Student: The target is a DNA-binding protein from Sphingobacteriia, possibly just one domain of it, and the binder is an antibody Fv.

Target sequence: MDYKPLIRKLESIEETQGKILFYIRILAEENVKTRGRLPEVLYNDQEVMFKLSWSKSTLKRRRADGILRYRKIKNKFYYREKDVFSLLFPDTGSS

Starting design: VH: QVQLLESGAELARPGASVKLSCKASGYTFTDYAMQWVRQRPGQGLEWIGAIYPDDGDARYSQKFKGKATLTADTSSSTASMQLSSLASEDSAVYYCARGIMFNGYWGQGTSVTVSS VL: DIQMTQSPSSLSASLGGKVTITCKANQDISYNLAWYQHKPGKGPRLLIYYTSKLKSGISSRFSGSGSGRDYSFSISNLEPEDAATYYCLQNYWLLLTFGGGTKLEIK

Computed backbone of the complex, before any changes:
């Protein structure tokens, strides 16, 4: 029996829980302004590393120096899509 | 001046293995992923996978799992791809690439020819 | 893995004209799509990222649009140097997939 699909599913459940907690924190910080709006897409470390082509060591450094904003929930890091995209597309014109 | 220098052309028999290399310069090798792409004659581009040189973690497209093995040697700033169980359909030009994955620096390509 | 179906596989167009190329994903990729130009003997060149954002230094004759699974790329006021093969690339969630490519010839 191949246990890899089961392990992937369990890891996916854990990841989803972390993203839900992050969304709850965002909603609490934004309070009443977000009625009817969907939460922003969240990325985990691997998604950020993939999108920015950053190594793990680079990601750690950019968290530490404040270049990439993050939230830490249950010993895992989560990132807003807009914060990641602002690094990926710095010449968007909205900033 | 980021530069990716790929190894020379390979000629192989079916069933053999080859190892392609990509030597990086002009940046800190361990800061970015290295990606691999191939183009078969008359065909489009195919993404093979990526390696993160700082910890050796690699990602593969499903098509290339078992075919390609990605490694990185930080002491020589060299990413490598081993292609195993070569068949005629593996004849292609193979590229390494770095950066924000779409706006990256590309190697010059390595030709692999598999013939009996 | 996400699959990308790019159409057409080739087309021919006149100088000063306009062409449109499409890519369809087998799942929602939420705007995570780029367009590349590839000429023989050169590495691919990024034109458009995140569906519609023009890379710095690229002519505004190139444009992109789309959402969900369906994406389009257009070149207006065609010039001789636009003859190339064009690819879409999806970069949704840890994997990359190129479309099959479109060879553009300028007559």
């Amino acid at each position: 029996m191949d246990y890899k699909p089961l392990i992937r599913k369990l890891e996916s459940i854990e990841e989803t829980q972390g993203k839900i907690l992050f969304y709850i924190r965002i909603l609490a910080e934004e309070n009443v302004k977000t009625r009817g709006r969907l939460p922003e897409v969240l990325y985990n470390d691997q998604e950020v590393m993939f999108k920015l082509s950053w190594s793990k060591s680079t990601l750690k450094r950019r968290r530490a120096d404040g270049i990439l904003r993050y939230r830490k929930i249950k010993n895992k890091f989560y990132y807003r899509e807009k914060d990641v995209f602002s690094l990926l597309f710095p010449d968007t014109g909205s900033s | 001046q980021v530069q990716l220098l790929e190894s020379g052309a390979e000629l192989a028999r079916p069933g053999a293995s080859v190892k392609l290399s990509c030597k990086a310069s002009g940046y800190t090798f361990t800061d970015y992923a290295m990606q691999w792409v191939r183009q078969r004659p008359g065909q489009g581009l195919e993404w093979i996978g990526a390696i993160y040189p700082d910890d050796g973690d690699a990602r593969y497209s499903q098509k290339f799992k078992g075919k390609a093995t990605l490694t990185a040697d930080t002491s020589s700033s060299t990413a490598s791809m081993q292609l195993s169980s070569l068949a005629s359909e593996d004849s292609a030009v193979y590229y390494c690439a770095r950066g924000i994955m779409f706006n990256g620096y590309w190697g010059q390509g390595t030709s692999v020819t598999v013939s009996s | 893995d996400i699959q990308m179906t790019q159409s057409p596989s080739s087309l021919s167009a006149s100088l000063g004209g306009k062409v449109t190329i499409t890519c369809k994903a087998n799942q929602d990729i939420s705007y995570n799509l780029a367009w590349y130009q590839h000429k023989p003997g050169k590495g691919p060149r990024l034109l458009i990222y995140y569906t519609s954002k023009l890379k710095s230094g690229i002519s505004s004759r190139f444009s992109g649009s789309g959402s969900g699974r369906d994406y389009s790329f257009s070149i207006s006021n065609l010039e001789p140097e636009d003859a190339a093969t064009y690819y879409c690339l999806q970069n949704y969630w840890l994997l990359l997939t190129f479309g099959g490519g479109t060879k553009l010839e300028i007559k």

How does the antibody sit?

Tutor: Every structure and binding outcome here is a computed prediction, with nothing measured. Numbering runs sequentially along each chain, and residues without a VH or VL label belong to the target.

VH covers the Ser53–Trp54–Ser55 loop and the helix after it. The backbones of VH Thr30, Asp31, Ala33 and Gly99 hydrogen-bond to that loop, while VH Asp31 and Asp55 form salt bridges with Arg61 and Lys56. VL Leu94 and Leu96 lie against Phe50, VL Asn32 and Asn91 bond to Lys51, and VL Tyr49 and Tyr50 meet the patch formed by Phe85 and Phe89.

Student: Is it correct to say that the VL Y92W variant outperforms the starting design?

Tutor: No, predicted binding is on par. VL Tyr92 in CDR-L3 only grazes Lys51, and tryptophan makes no lasting contact, so the larger ring seems to have nothing to cover. The starting design remains the current lead.

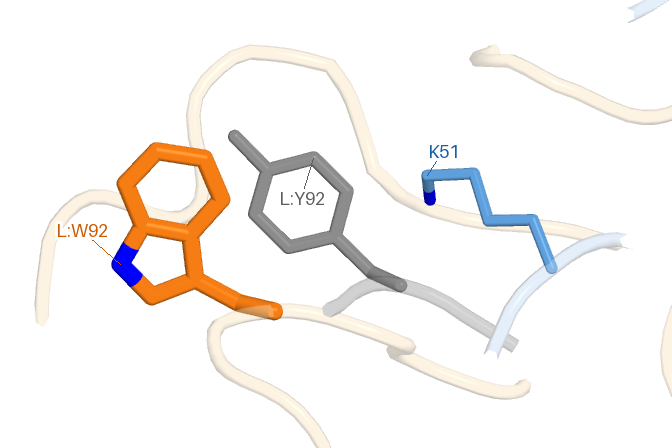
VL Y92W beside Lys51, with the old side chain gray, the new one orange and the target's residues blue. Throughout, dashed lines are the polar contacts of just the one model drawn; the description keeps to bonds found in a majority of the models.

Student: Is VH D54A an upgrade?

Tutor: No, a large predicted downgrade. VH Asp54 in CDR-H2 rests against Ser55 and hydrogen-bonds to the backbone of Lys56 and Ser57. With alanine, no reliable binding arrangement emerges. Aspartate suits the exposed backbone NH groups at the start of a helix, and a methyl group cannot cap them.

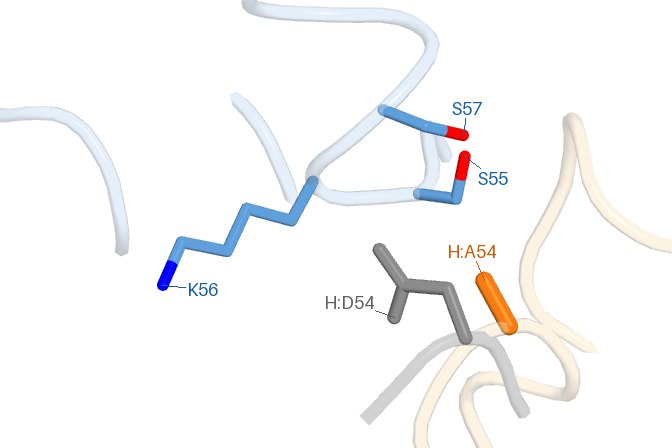
VH D54A with Ser55, Lys56 and Ser57.

Student: Could VH D54H together with VL L96V cost the binder some of its grip?

Tutor: Yes, the predicted grip loosens sharply, and the placement of the antibody becomes uncertain. Histidine is a bulkier, largely uncharged substitute for the capping aspartate, and valine has less reach than VL Leu96, which meets Phe50 from CDR-L3. This pair cannot tell us how the blame divides.

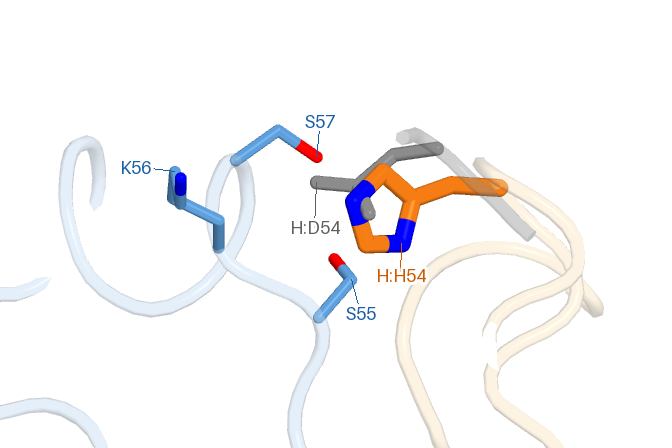
VH D54H with Ser55, Lys56 and Ser57.

Student: Does the VH Y52H variant outperform the current lead?

Tutor: No, it is predicted to underperform badly, with no dependable pose. VH Tyr52 in CDR-H2 lies against Met49 and Trp54. Those hydrophobic side chains probably need a broad aromatic partner, and histidine is smaller and more polar.

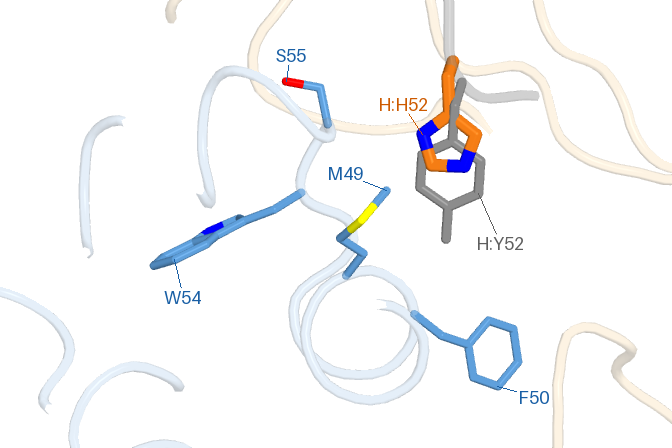
VH Y52H with Met49, Phe50, Trp54 and Ser55.

Student: Is VH Y32W an upgrade?

Tutor: Yes, a predicted upgrade. VH Tyr32 in CDR-H1 touches Trp54, and tryptophan keeps that contact while extending to Ser53. Its wider ring plausibly covers more of the loop. This variant becomes the current lead.

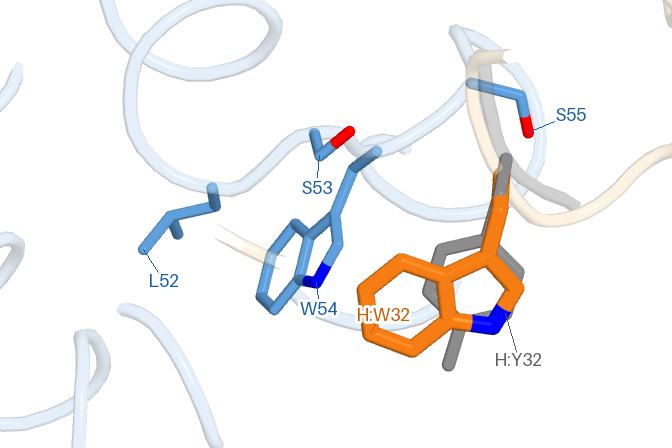
VH Y32W with Leu52, Ser53, Trp54 and Ser55.

Student: Could VH R59S weaken the grip?

Tutor: No, the modelled grip stays about the same. VH Arg59 in CDR-H2 only brushes Gln46, and serine makes no persistent contact. The long, charged side chain apparently adds little at this edge. The lead keeps its arginine.

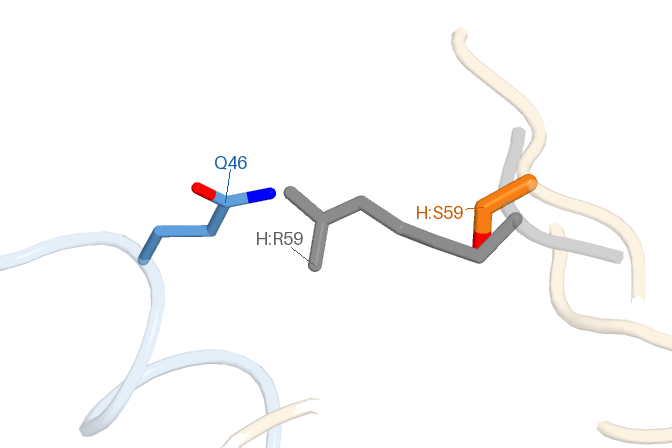
VH R59S near Gln46.

Student: Is it correct that VL W93H outperforms the current lead?

Tutor: Correct, it is predicted to bind better. VL Trp93 in CDR-L3 leans on Glu47, whereas histidine has no stable contact with the target, so the contacts do not explain the gain. Perhaps a bulky hydrophobic ring is a poor neighbor for a carboxylate. VL His93 carries forward.

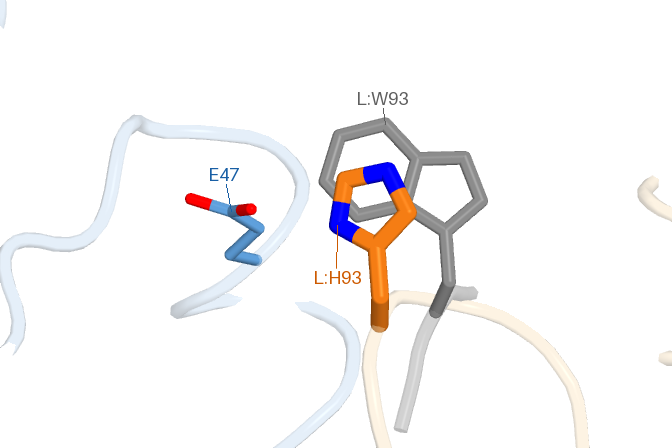
VL W93H near Glu47.

Student: Is combining VH Y52N and VL L94D an upgrade?

Tutor: No, a steep downgrade in predicted binding. Asparagine only skims Met49, Trp54 and Ser55. VL Leu94 in CDR-L3 fits against Gln46, Glu47 and Phe50, but aspartate hardly reaches Phe50 and may bring negative charge near Glu47. New contacts from VH Trp47 to Phe50 and VL Tyr50 to Glu81 do not compensate. Both replacements remove hydrophobic surface, and their effects cannot be separated.

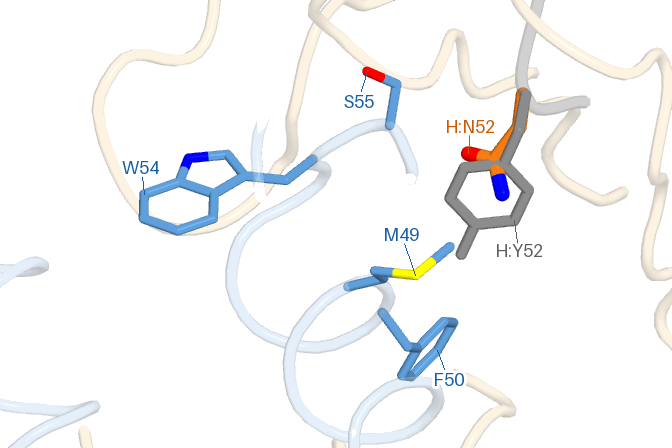
VH Y52N with Met49, Phe50, Trp54 and Ser55.

Student: Could VH F102R cost some grip?

Tutor: Yes, the predicted grip loosens. VH Phe102 in CDR-H3 sits against Leu88. Arginine keeps that contact and adds a hydrogen bond to the Leu87 backbone, while VH Trp47 meets Phe50. Those gains may not repay the cost of putting a charged group beside leucine, so the lead is unchanged.

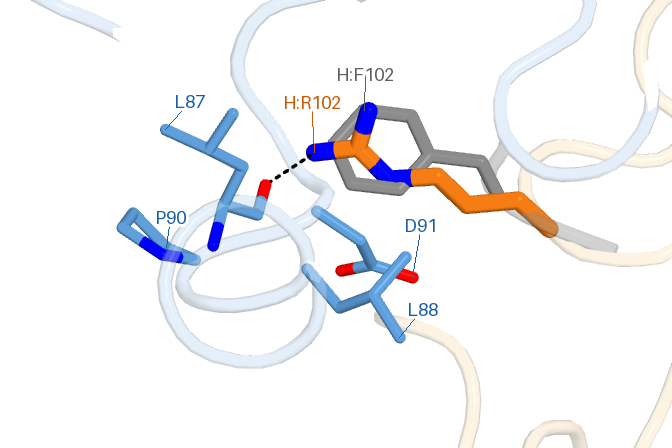
VH F102R with Leu87, Leu88, Pro90 and Asp91.

Student: Does VH F102R paired with VL Y49W outperform the current lead?

Tutor: Yes, the pair is predicted to outperform it. At this VL framework position, tyrosine touches Phe89, while tryptophan spans Phe85, Leu88 and Phe89. VH Arg102 now hydrogen-bonds to the backbones of Leu52, Leu87 and Leu88 and nestles against Leu52 and Leu88. Arginine suits the free carbonyls at helix ends.

Since arginine alone is unfavorable, the tryptophan makes the difference, perhaps partly by helping to seat it. We have no variant with that tryptophan alone. Both replacements join the lead.

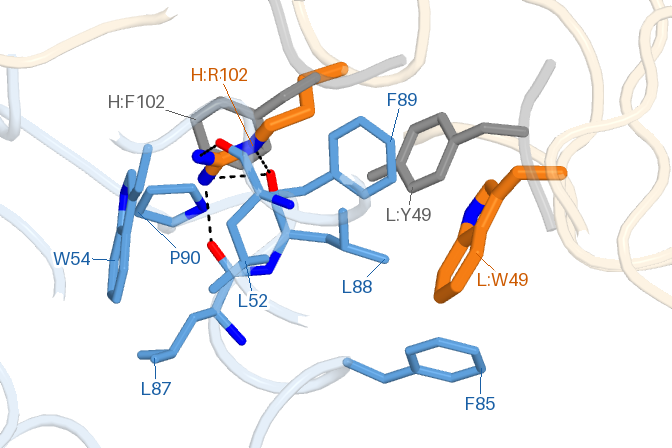
VH F102R and VL Y49W with Leu52, Trp54, Phe85, Leu87, Leu88 and Phe89.

Student: Is VH D54Y an upgrade?

Tutor: No, a severe predicted downgrade, with no trustworthy pose. In the current lead, VH Asp54 bonds to the Ser57 side chain as well as the backbone of Lys56 and Ser57. Tyrosine, like alanine and histidine, lacks the compact carboxylate that this helix end appears to need.

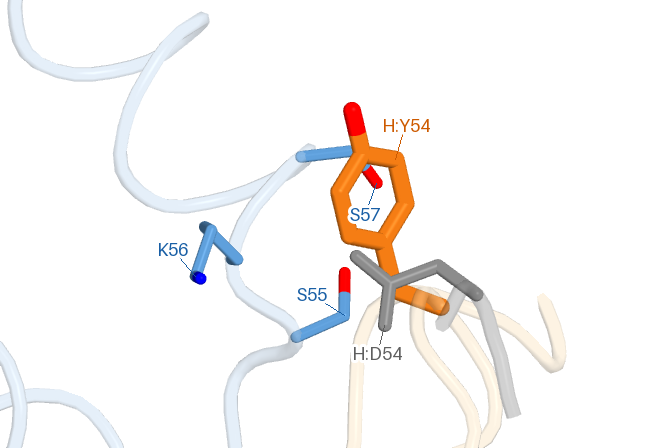
VH D54Y laid onto the earlier design's pose, with Ser55, Lys56 and Ser57.

Student: Could VH M101F loosen the grip?

Tutor: Yes, it is expected to loosen. VH Met101 in CDR-H3 lightly touches Leu88 and Phe89, and phenylalanine finds no steady partner. VH Trp47 gains contact with Phe50 and VL Tyr50 with Phe89, but VH Arg102 loses Leu52 and VH Asp54 loses its bond to the Ser57 side chain. A rigid ring may disturb a loop that accommodates flexible methionine.

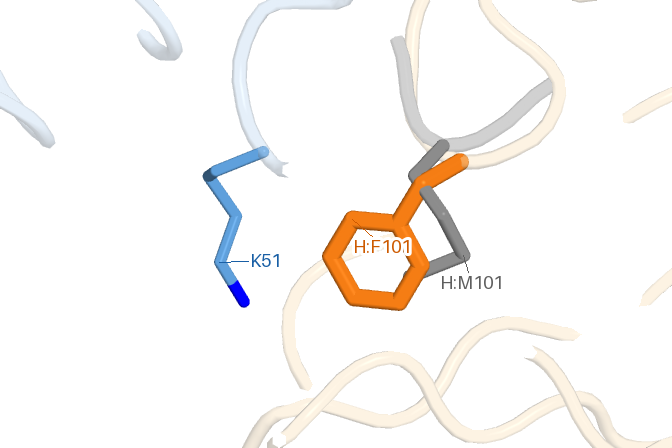
VH M101F near Lys51.

Student: Does the VH M101H variant outperform the current lead?

Tutor: No, its predicted binding falls far short. Histidine makes more direct contact than methionine, bonding to the Lys51 backbone and touching Lys51 and Leu88. Yet VH Arg102 again loses both its hydrogen bond and its packing with Leu52. Either ring seems to unsettle the neighboring arginine, and histidine may also pay for burying polar atoms.

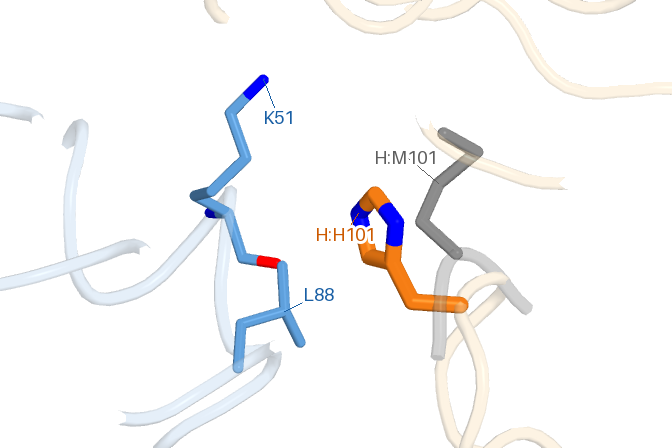
VH M101H with Lys51 and Leu88.

Student: Is VH D31E an upgrade?

Tutor: No, more of a sidegrade in the predictions. This CDR-H1 residue bonds to Ser55 and Thr58 through its backbone, which glutamate preserves, and either acid reaches Arg61. The extra length seems immaterial, and the lead keeps aspartate.

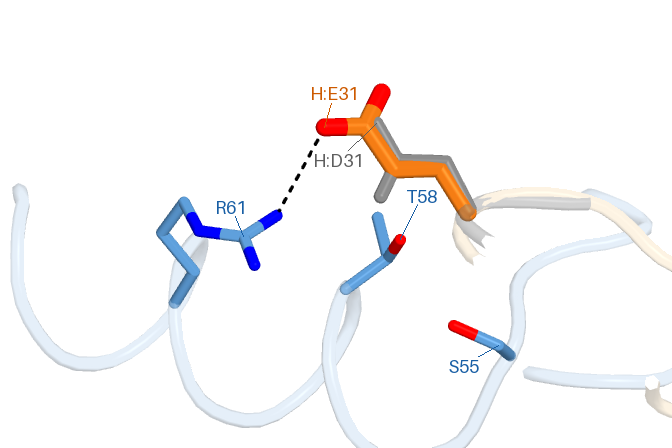
VH D31E with Ser55, Thr58 and Arg61.

Student: Could VL L96V on its own cost some grip?

Tutor: Yes, the modelled grip loosens greatly. Valine still touches Phe50, as leucine does, but VH Arg102 no longer packs against Leu52. The shorter, branched side chain may fill the space less well and shift the interface, although these small contact changes hardly explain so large a loss.

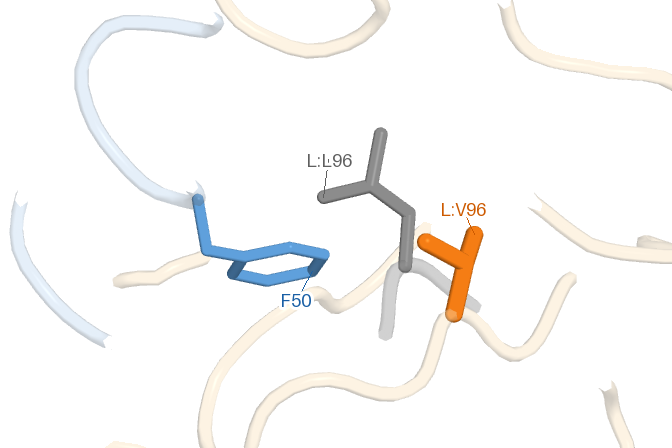
VL L96V beside Phe50.

Student: Is it correct that VH G99I outperforms the current lead?

Tutor: Incorrect, it is predicted to underperform. VH Gly99 in CDR-H3 now just grazes Ser53, and isoleucine makes no lasting contact. VH Ile100 picks up Phe50 and Lys51, and VH Asp31 adds a bond to Thr58, but VH Arg102 lets go of Leu52. The added bulk probably reshapes the loop.

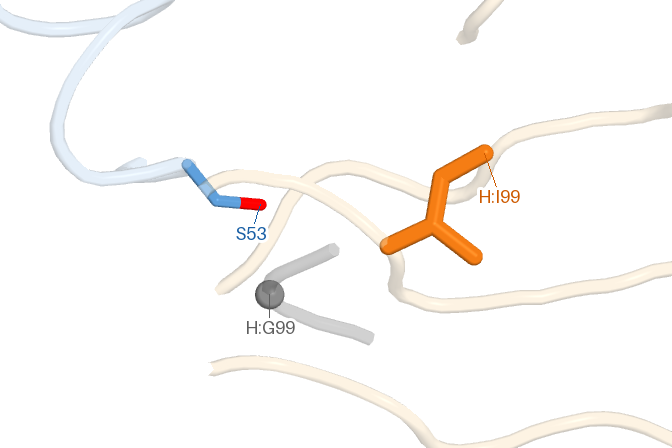
VH G99I near Ser53.

Student: Is VH G104D an upgrade?

Tutor: No, a major predicted downgrade. Neither glycine nor aspartate at this CDR-H3 position has steady contact with the target, so the effect is presumably indirect, perhaps through a backbone shape that favors glycine. VH Arg102 again loses Leu52, and new contacts from VH Asp31 to Thr58 and VL Tyr50 to Phe89 do not make up the difference.

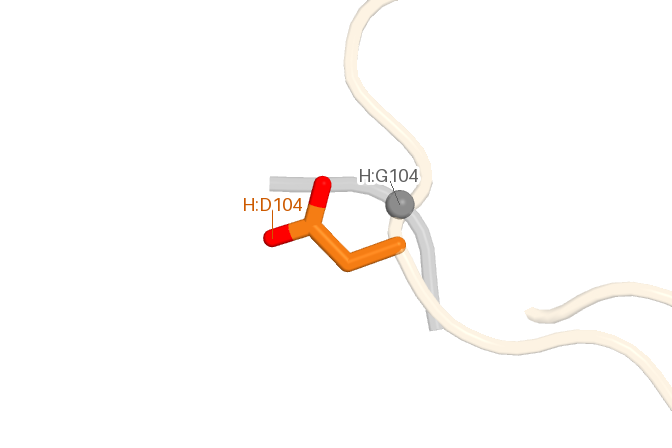
VH G104D, with no target residue close enough to be drawn.

Student: Could VH N103G cost the binder some of its grip?

Tutor: No, the predicted grip tightens. Asparagine and glycine at this CDR-H3 position both merely brush Phe89, and VH Asp54 even loses its bond to the Ser57 side chain, so the contacts offer no explanation. Glycine may let the loop turn more comfortably beside VH Arg102. This variant becomes the current lead.

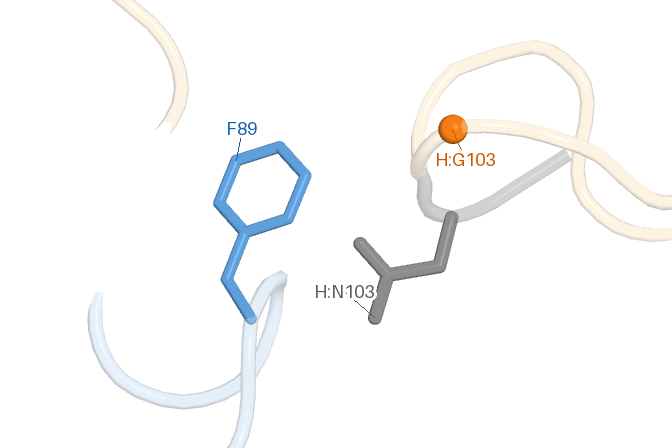
VH N103G near Phe89.

Student: Which design comes out best overall?

Tutor: The one carrying VH Y32W, F102R and N103G with VL Y49W and W93H. It is predicted to bind far better than the starting design, and its interface is modelled with confidence.

Final design: VH: QVQLLESGAELARPGASVKLSCKASGYTFTDWAMQWVRQRPGQGLEWIGAIYPDDGDARYSQKFKGKATLTADTSSSTASMQLSSLASEDSAVYYCARGIMRGGYWGQGTSVTVSS VL: DIQMTQSPSSLSASLGGKVTITCKANQDISYNLAWYQHKPGKGPRLLIWYTSKLKSGISSRFSGSGSGRDYSFSISNLEPEDAATYYCLQNYHLLLTFGGGTKLEIK

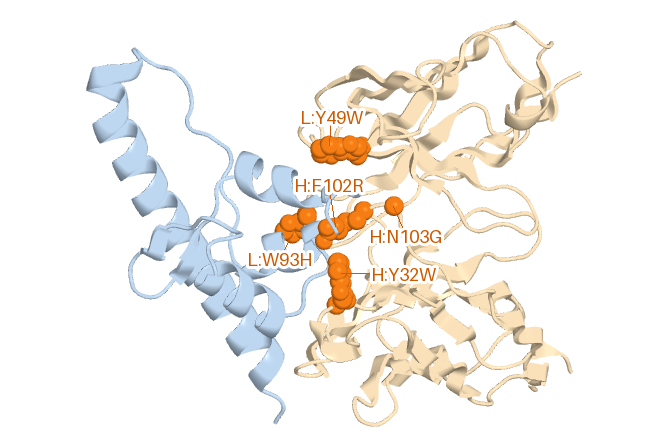
The whole final complex, with the target pale blue, the binder pale orange and the side chains that differ from the start as orange spheres.

Student: So what does this target want from a binder?

Tutor: The predictions favor broad aromatic rings around Trp54, namely tryptophan at VH 32 and tyrosine at VH 52, with aspartate at VH 54 capping the helix at Lys56 and Ser57. Either acid at VH 31 can pair with Arg61. Phe50 is well served by leucine at VL 96 and probably at VL 94.

At Phe85, Leu88 and Phe89, they favor tryptophan at VL 49 together with arginine at VH 102, which reaches the backbones of Leu52, Leu87 and Leu88. The surrounding loop does best with methionine at VH 101 and glycine at VH 99, 103 and 104. At the edge, histidine is preferred to tryptophan at VL 93, while VL 92 and VH 59 tolerate the replacements tried.

The predictions argue against replacing VH Asp54, shrinking VH Tyr52 or VL Leu96, introducing VH Arg102 without its tryptophan partner, and crowding CDR-H3. Extra contacts are a poor guide there, since several variants gain them while losing Leu52 and are predicted to bind worse.